Designing a minibinder against a helix-turn-helix transcriptional regulator

The target is a helix-turn-helix transcriptional regulator from Rhizobiaceae.

Target sequence: MVAATLSADNDNLPDRLLKLRDVRCMTSLGTSTIYRKMKDGSFPRPRQLSEACVRWRESEIMDWIRALPAAA

Starting binder: GPPPPGPDPGEIVRAMRAQGYPVSDDFELGEAWRTRENILTLLRFIRDNLDRFSADSLFDARIMINELDDEEIYREFAEIVREWLRRQ

Backbone model:
């Protein structure tokens, strides 16, 4: 089995496009907190699909969750 | 002049109420503002105050309107963004 095939498995993982309500559910963050964190650069901003349409990538939200530090 | 609308739904809704737009008491609760009526009121507010919106506040408004999957609303918002860009 070639290594390139195994590397492609990570690129083939499902990735969903999320609305704000999905992001709230996944993170347990409130709307005001999400907006504030996007503004200060500590939370992912959504991707733009069209002039009027933005969505978050699920993988970026999961990466953010996985990167959270332990409470002090 | 009045302060620009804030970057989140709560700040936008408070600015709308302060300027006399018809917003219900439950408009600030997450899911409640997603009605077509409330979103149409939001679009009117943005049009009426377009010179006071920044790229960031339009970005945040886009997230608000995206909670309702409505192609007409998306089209109307795209027209607003294009007009905003023309004024820059």
């Amino acid at each position: 089995m070639v290594a390139a095939t195994l590397s492609a498995d990570n690129d083939n993982l499902p990735d969903r496009l999320l609305k704000l309500r999905d992001v709230r559910c996944m993170t347990s963050l409130g709307t005001s907190t999400i907006y504030r964190k996007m503004k200060d650069g500590s939370f992912p901003r959504p991707r733009q699909l069209s002039e009027a349409c933005v969505r978050w990538r699920e993988s970026e939200i999961m990466d953010w969750i996985r990167a959270l530090p332990a409470a002090a | 002049g009045p302060p620009p609308p804030g970057p989140d739904p709560g700040e936008i809704v408070r600015a709308m109420r302060a300027q006399g737009y018809p917003v219900s008491d439950d408009f600030e609760l997450g899911e409640a503002w997603r009605t077509r009526e409330n979103i149409l009121t939001l679009l009117r507010f943005i049009r009426d105050n377009l010179d006071r919106f920044s790229a960031d506040s339009l970005f945040d408004a886009r997230i608000m309107i995206n909670e309702l999957d409505d192609e007409e609303i998306y089209r109307e918002f795209a027209e607003i963004v294009r007009e905003w860009l023309r004024r820059q």

Every structure and binding outcome here is a computed prediction, and none has been measured.

1. The first candidate makes the mutation R62Y in the starting binder, our initial reference. Binder Arg62, in helix 3, hydrogen-bonds to the backbone of target Glu51 and lies against Ala52 and Val54. The mutation is predicted to weaken binding greatly. No reliable bound arrangement emerges, so we can only infer that a rigid ring cannot replace arginine's flexible reach and hydrogen bond.

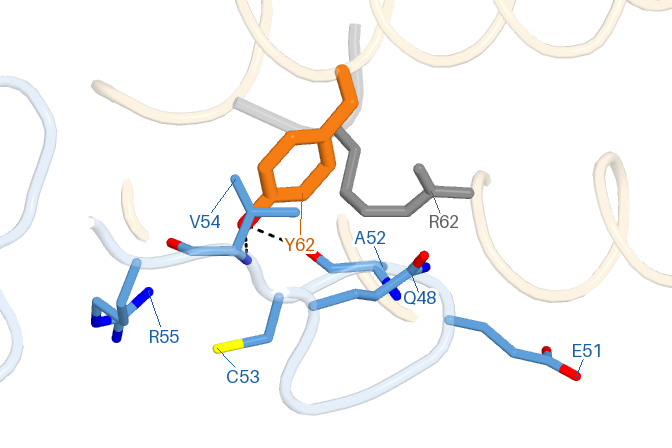
R62Y near target Gln48 and Glu51 through Arg55, with the old side chain gray, the new one orange and target residues blue. Here and below, any dashes link polar atoms that lie close in one sampled model; the text follows the consensus of the predictions, so the two can differ.

2. E67Q alters binder Glu67 in helix 3, which touches target Leu20 and hydrogen-bonds to the backbone of Leu20 and Arg21. This candidate comes out far behind in the prediction, and its position on the target is uncertain. Glutamine is nearly the same size, which suggests that these backbone groups need a charged acceptor.

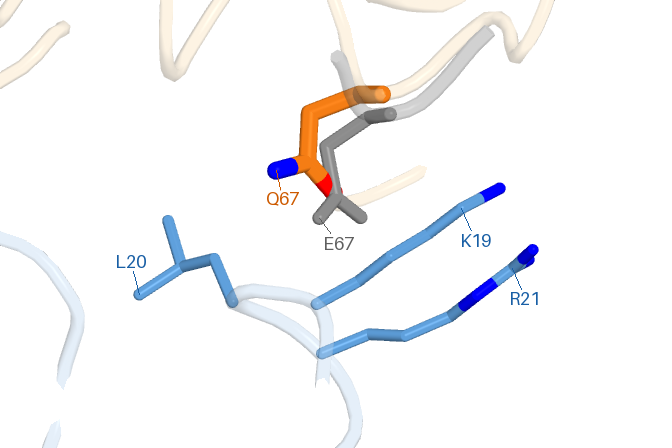
E67Q, laid onto the earlier design's pose, beside target Lys19, Leu20 and Arg21.

3. L85R replaces binder Leu85, a helix 4 residue with no lasting target contact. The mutation is predicted to strengthen binding, and this candidate becomes the reference. Arg85 forms a salt bridge with target Glu51, the likely source of the gain. Elsewhere, binder Leu29 replaces Pro9 against target Thr31, while binder Asp8 and Arg82 ease away from target Tyr35 and Glu51, respectively.

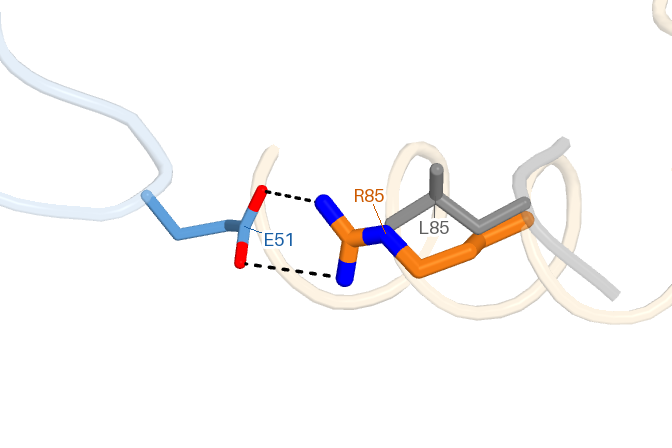
L85R beside target Glu51.

4. L29K and F77R come together. Binder Leu29, in a loop, touches target Thr31, and binder Phe77, in helix 4, rests on target Ala52. Predicted binding is much weaker, with no dependable placement of the binder. Putting charges at nonpolar contacts is probably costly, though neither mutation can be blamed alone.

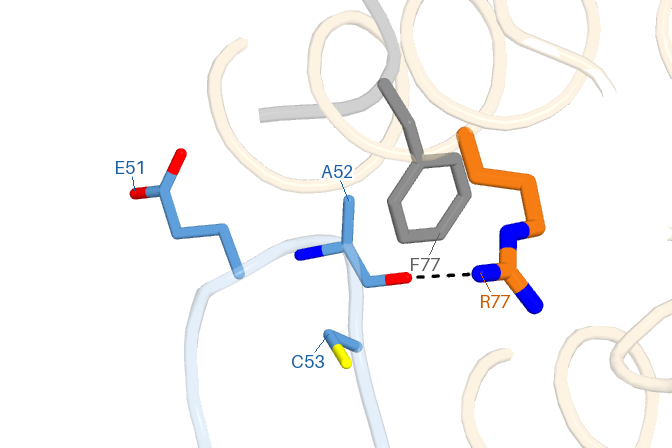
F77R near target Glu51, Ala52 and Cys53.

5. A78I enlarges binder Ala78, which sits in helix 4 against target Glu51. The candidate falls far behind the reference in the prediction. Ile78 reaches target Ala52 as well as Glu51, but binder Phe59 loses target Met38 and binder Tyr74 loses target Cys53, among other shifts. The branched side chain may act as a wedge that unseats neighbouring contacts.

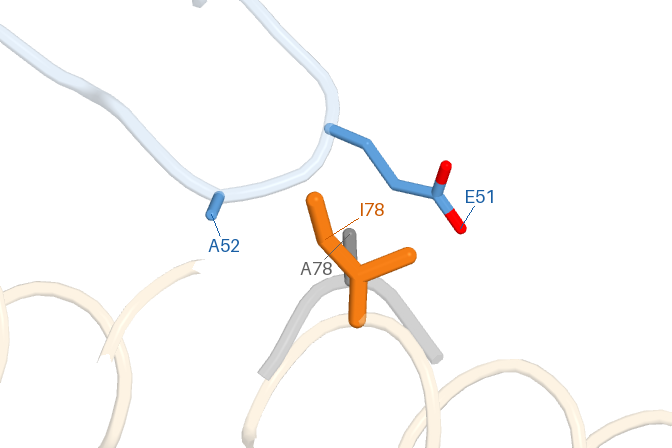
A78I beside target Glu51 and Ala52.

6. G6D puts an acid at binder Gly6, a loop residue that only grazes target Lys39. Predicted binding is essentially unchanged, and the reference stays. Asp6 still only skims the lysine, apparently too loosely for the opposite charges to help.

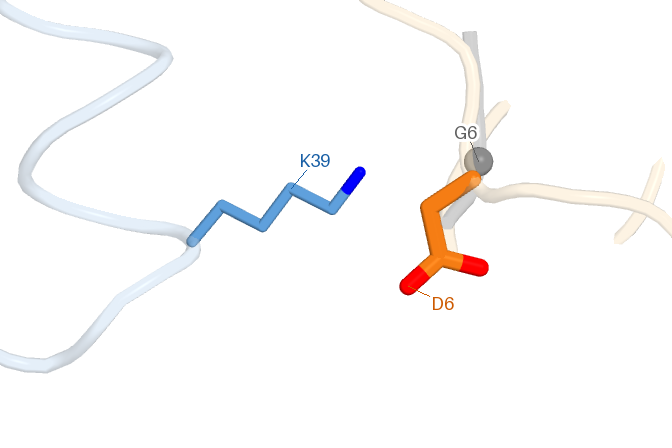
G6D near target Lys39.

7. V81Y changes binder Val81, another helix 4 residue lying against target Glu51. The prediction puts this candidate behind. Tyr81 keeps that contact, and binder Arg82 gains packing and a salt bridge with the same glutamate. These contacts do not explain the loss.

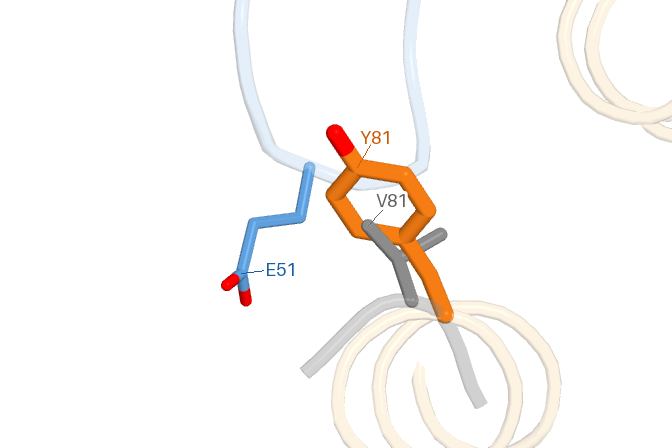
V81Y beside target Glu51.

8. A78R returns to binder Ala78 and its contact with target Glu51. This mutation is predicted to weaken binding. Arg78 touches the glutamate without forming a salt bridge, and binder Ile63 picks up target Pro46. Position 78 seems to have little room, with flexible arginine perhaps easier to accommodate than branched isoleucine.

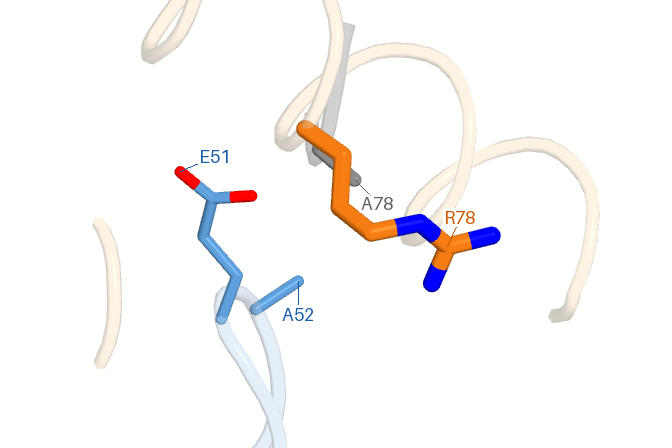
A78R beside target Glu51 and Ala52.

9. N66E replaces binder Asn66 in helix 3, which hydrogen-bonds to target Arg55 and to the backbone of Ala52 and Val54. Predicted binding drops sharply, and no trustworthy complex results. An amide both donates and accepts hydrogen bonds, whereas the longer glutamate only accepts, so it probably cannot match this stretch of backbone.

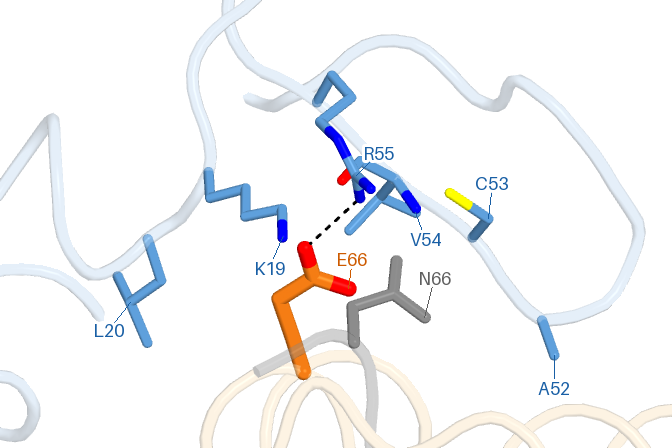
N66E among target Lys19, Leu20 and Ala52 through Arg55.

10. D8Y and P9W add rings near the binder's N terminus. Its loop residue Asp8 brushes target Tyr35, and its Pro9, in helix 1, rests on that tyrosine. The pair comes out about level in the prediction and is not kept. Trp9 stays against Tyr35, while Tyr8 just reaches target Lys39, so the extra bulk appears to find little new surface.

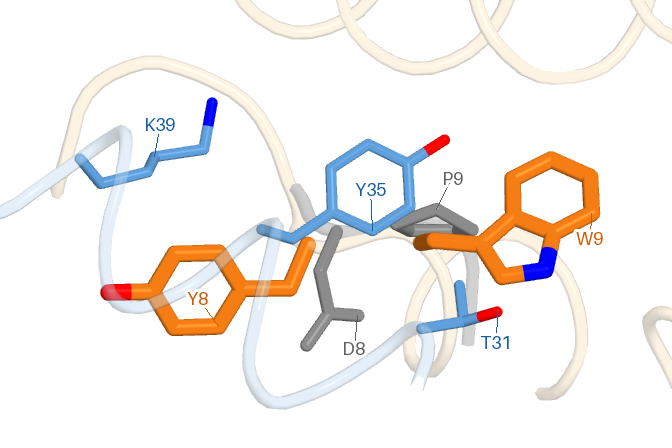
D8Y and P9W near target Thr31, Tyr35 and Lys39.

11. D60F changes binder Asp60 in helix 3, which meets target Tyr35 through packing and a backbone hydrogen bond. The candidate comes out ahead in the prediction, so the reference now carries L85R and D60F. Phe60 spreads across target Tyr35, Met38 and Lys39, whose ring and carbon chains plausibly suit an aromatic group better than an acid. Binder Glu11 also gains a salt bridge to Lys39, and binder Ile63 trades target Leu20 and Trp56 for Pro46.

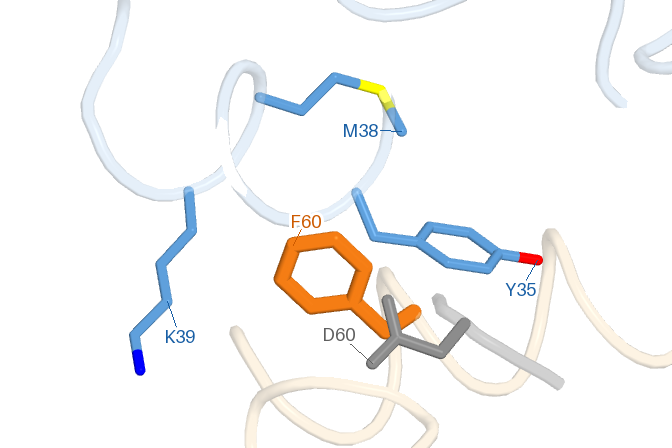
D60F beside target Tyr35, Met38 and Lys39.

12. W33L shrinks binder Trp33, a loop residue without a persistent target contact. The prediction hardly moves, and the mutation is left out. Leu33 makes no stable contact either, which suggests that the large ring adds little to the interface.

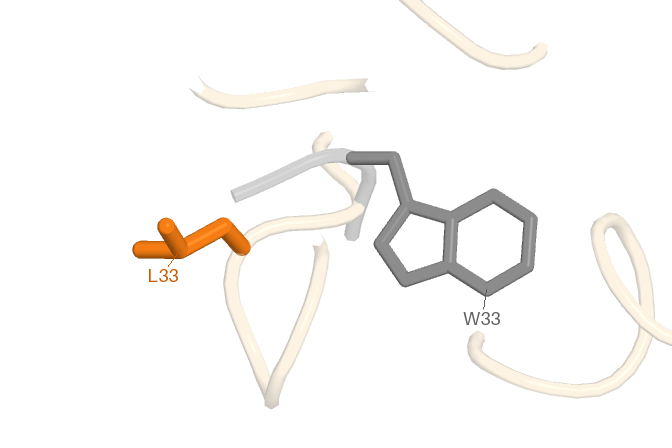
W33L, with the old binder laid onto the new pose and no target residue close enough to draw.

13. P9I changes only binder Pro9, the helix 1 neighbour of target Tyr35. Binding is predicted to weaken. Ile9 scarcely reaches the tyrosine, and binder Glu11, Phe60 and Arg62 lose their links to target Lys39, Met38 and Gln48, respectively. Since tryptophan is tolerated here alongside D8Y, branching near the backbone is a likelier problem than size.

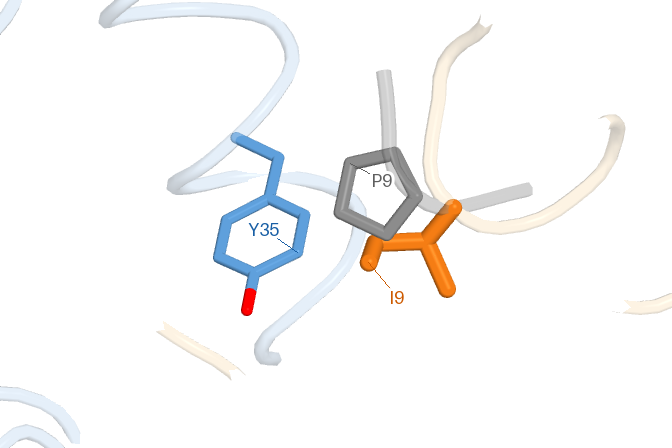
P9I beside target Tyr35.

14. R85K exchanges binder Arg85, the helix 4 salt-bridge partner of target Glu51, for another basic residue. The two come out roughly even in the prediction, and arginine stays. Lys85 makes the same bridge, and binder Glu67 gains one with target Arg24. Positive charge seems to matter more at position 85 than the group that carries it.

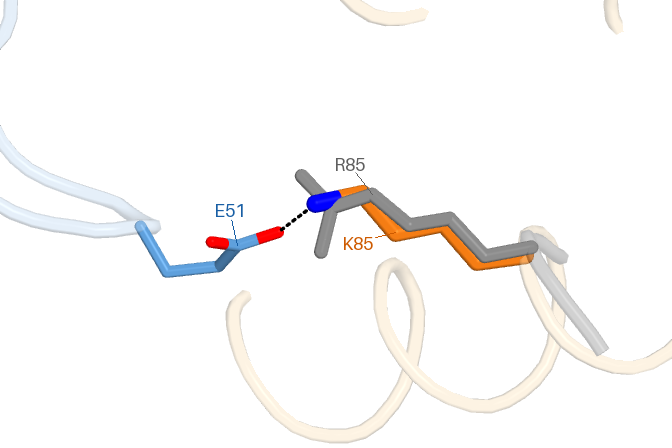
R85K beside target Glu51.

15. R62I and I65L both lie in helix 3. Binder Arg62 now touches target Gln48, Ala52 and Val54 and holds Glu51 by a salt bridge and a hydrogen bond to its backbone, while binder Ile65 grazes Ala52. This candidate trails the reference in the prediction. Ile62 lies against target Ala52, Cys53 and Val54 without the polar links, and Leu65 has no regular contact. Losing those links is a plausible cause, consistent with R62Y, although I65L may contribute.

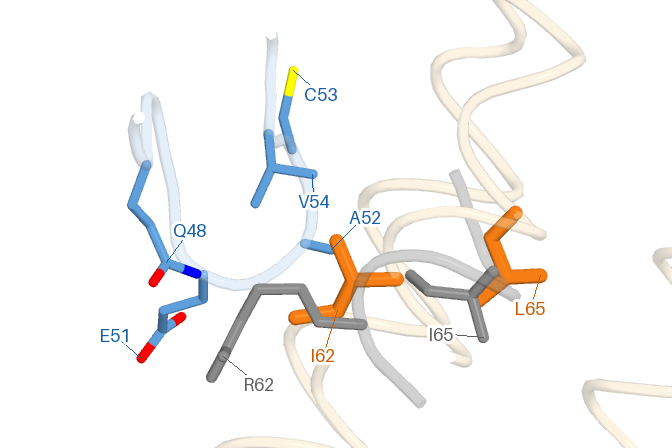
R62I and I65L near target Gln48 and Glu51 through Val54.

16. P7D and F60M alter binder Pro7, a loop residue touching target Lys39, and binder Phe60, which covers target Tyr35, Met38 and Lys39. Together they are predicted to weaken binding. Asp7 forms a salt bridge to Lys39 while binder Glu11 loses its own, and Met60 retains only Tyr35. The reduced coverage may be responsible, but neither mutation is tested alone.

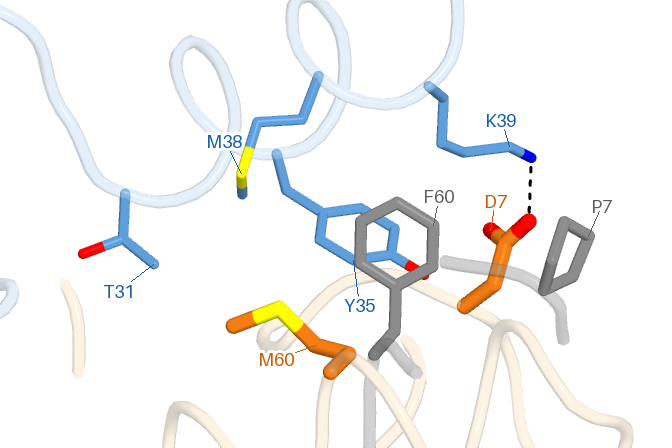
P7D and F60M near target Thr31, Tyr35, Met38 and Lys39.

17. R34P and Y74E act at separate sites. Binder Arg34 sits in a loop near the like charges of target Arg21 and Arg24, and binder Tyr74, in helix 4, lies over target Ala52 and Cys53. The prediction places this candidate far behind. Pro34 has no consistent contact, and Glu74 only brushes Ala52. Losing the ring may outweigh any relief of repulsion, though proline could also distort its loop.

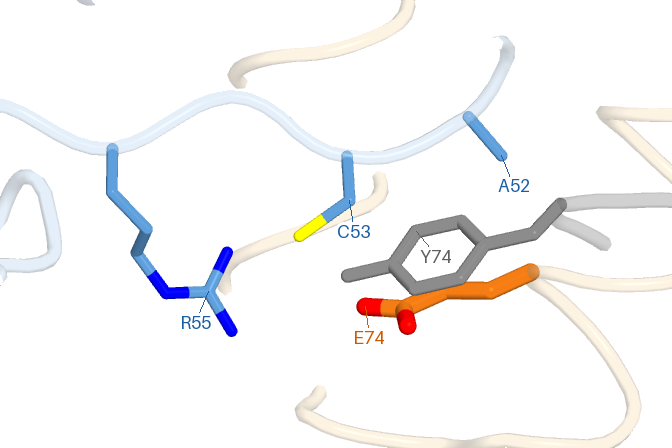
Y74E near target Ala52, Cys53 and Arg55.

18. P9A and D56E change binder Pro9, against target Tyr35, and binder Asp56 in helix 3, which forms a salt bridge with target Arg45. The pair is predicted to strengthen binding, and both mutations enter the reference. Ala9 and Glu56 keep the same partners, while binder Glu28 gains a hydrogen bond to target Ser32. A less constrained backbone or a longer acid might ease the fit, but the credit cannot be divided.

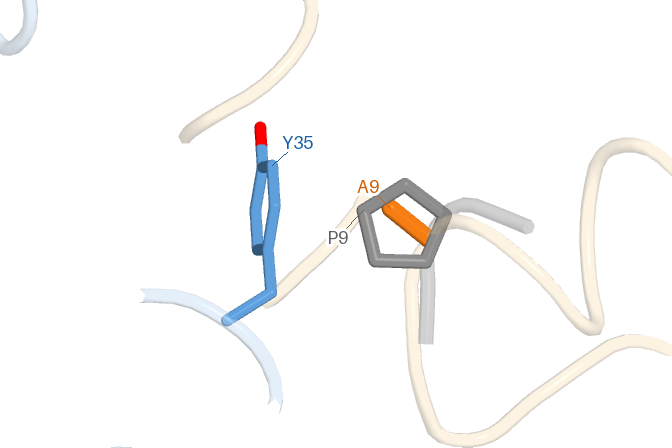
P9A beside target Tyr35.

19. M64I replaces binder Met64, which leans on target Tyr35 from helix 3. The candidate comes out behind in the prediction. Ile64 makes only glancing contact with the tyrosine, binder Asp8 no longer rests on target Lys39, and the bond from binder Glu28 to target Ser32 disappears. The shorter, branched side chain probably lacks methionine's reach.

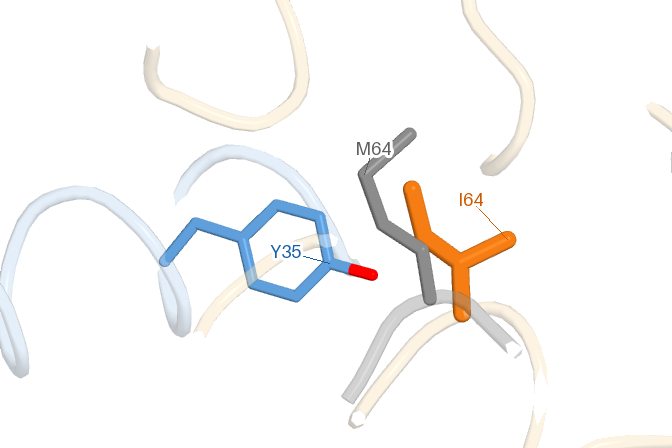
M64I beside target Tyr35.

The best design overall is candidate 18, which carries P9A, D56E, D60F and L85R. It comes out far ahead of the start in the prediction, with a confidently modelled interface.

Final binder: GPPPPGPDAGEIVRAMRAQGYPVSDDFELGEAWRTRENILTLLRFIRDNLDRFSAESLFFARIMINELDDEEIYREFAEIVREWRRRQ

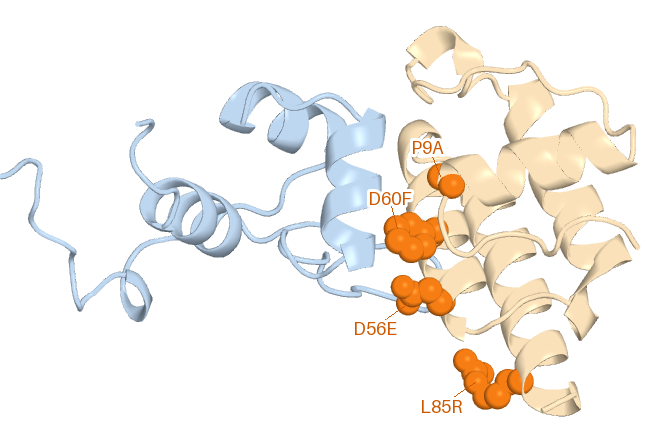
The whole final complex, with the target pale blue, the binder pale orange and side chains that differ from the start as orange spheres.

The predictions favor a binder whose helix 3 meets the target's backbone with precisely matched polar groups. Binder Arg62 and Asn66 engage the target loop from Glu51 to Arg55, and binder Glu67 sits at target Leu20, where even glutamine is a poor substitute. The target's patch at Tyr35, Met38 and Lys39 appears to prefer broad nonpolar cover, supplied by an aromatic ring at binder position 60 with support from Ile63, Met64 and Ala9.

On binder helix 4, the favored pattern keeps rings at 74 and 77 over target Ala52, although the evidence for each comes from paired mutations. It has small side chains at 78 and 81 and either arginine or lysine at 85, all facing target Glu51. Around the edges, binder acids complement the target's basic residues: Glu56 pairs with Arg45, Asp69 with Lys19 and Arg55, and Asp8 and Glu11 with Lys39.

The predictions argue against bulk at binder positions 78 and 81, isoleucine at 9 or 64, and disturbing the polar groups at 62, 66 and 67. They also caution against judging a mutation by an added contact alone, since a candidate can gain a salt bridge and still fall behind.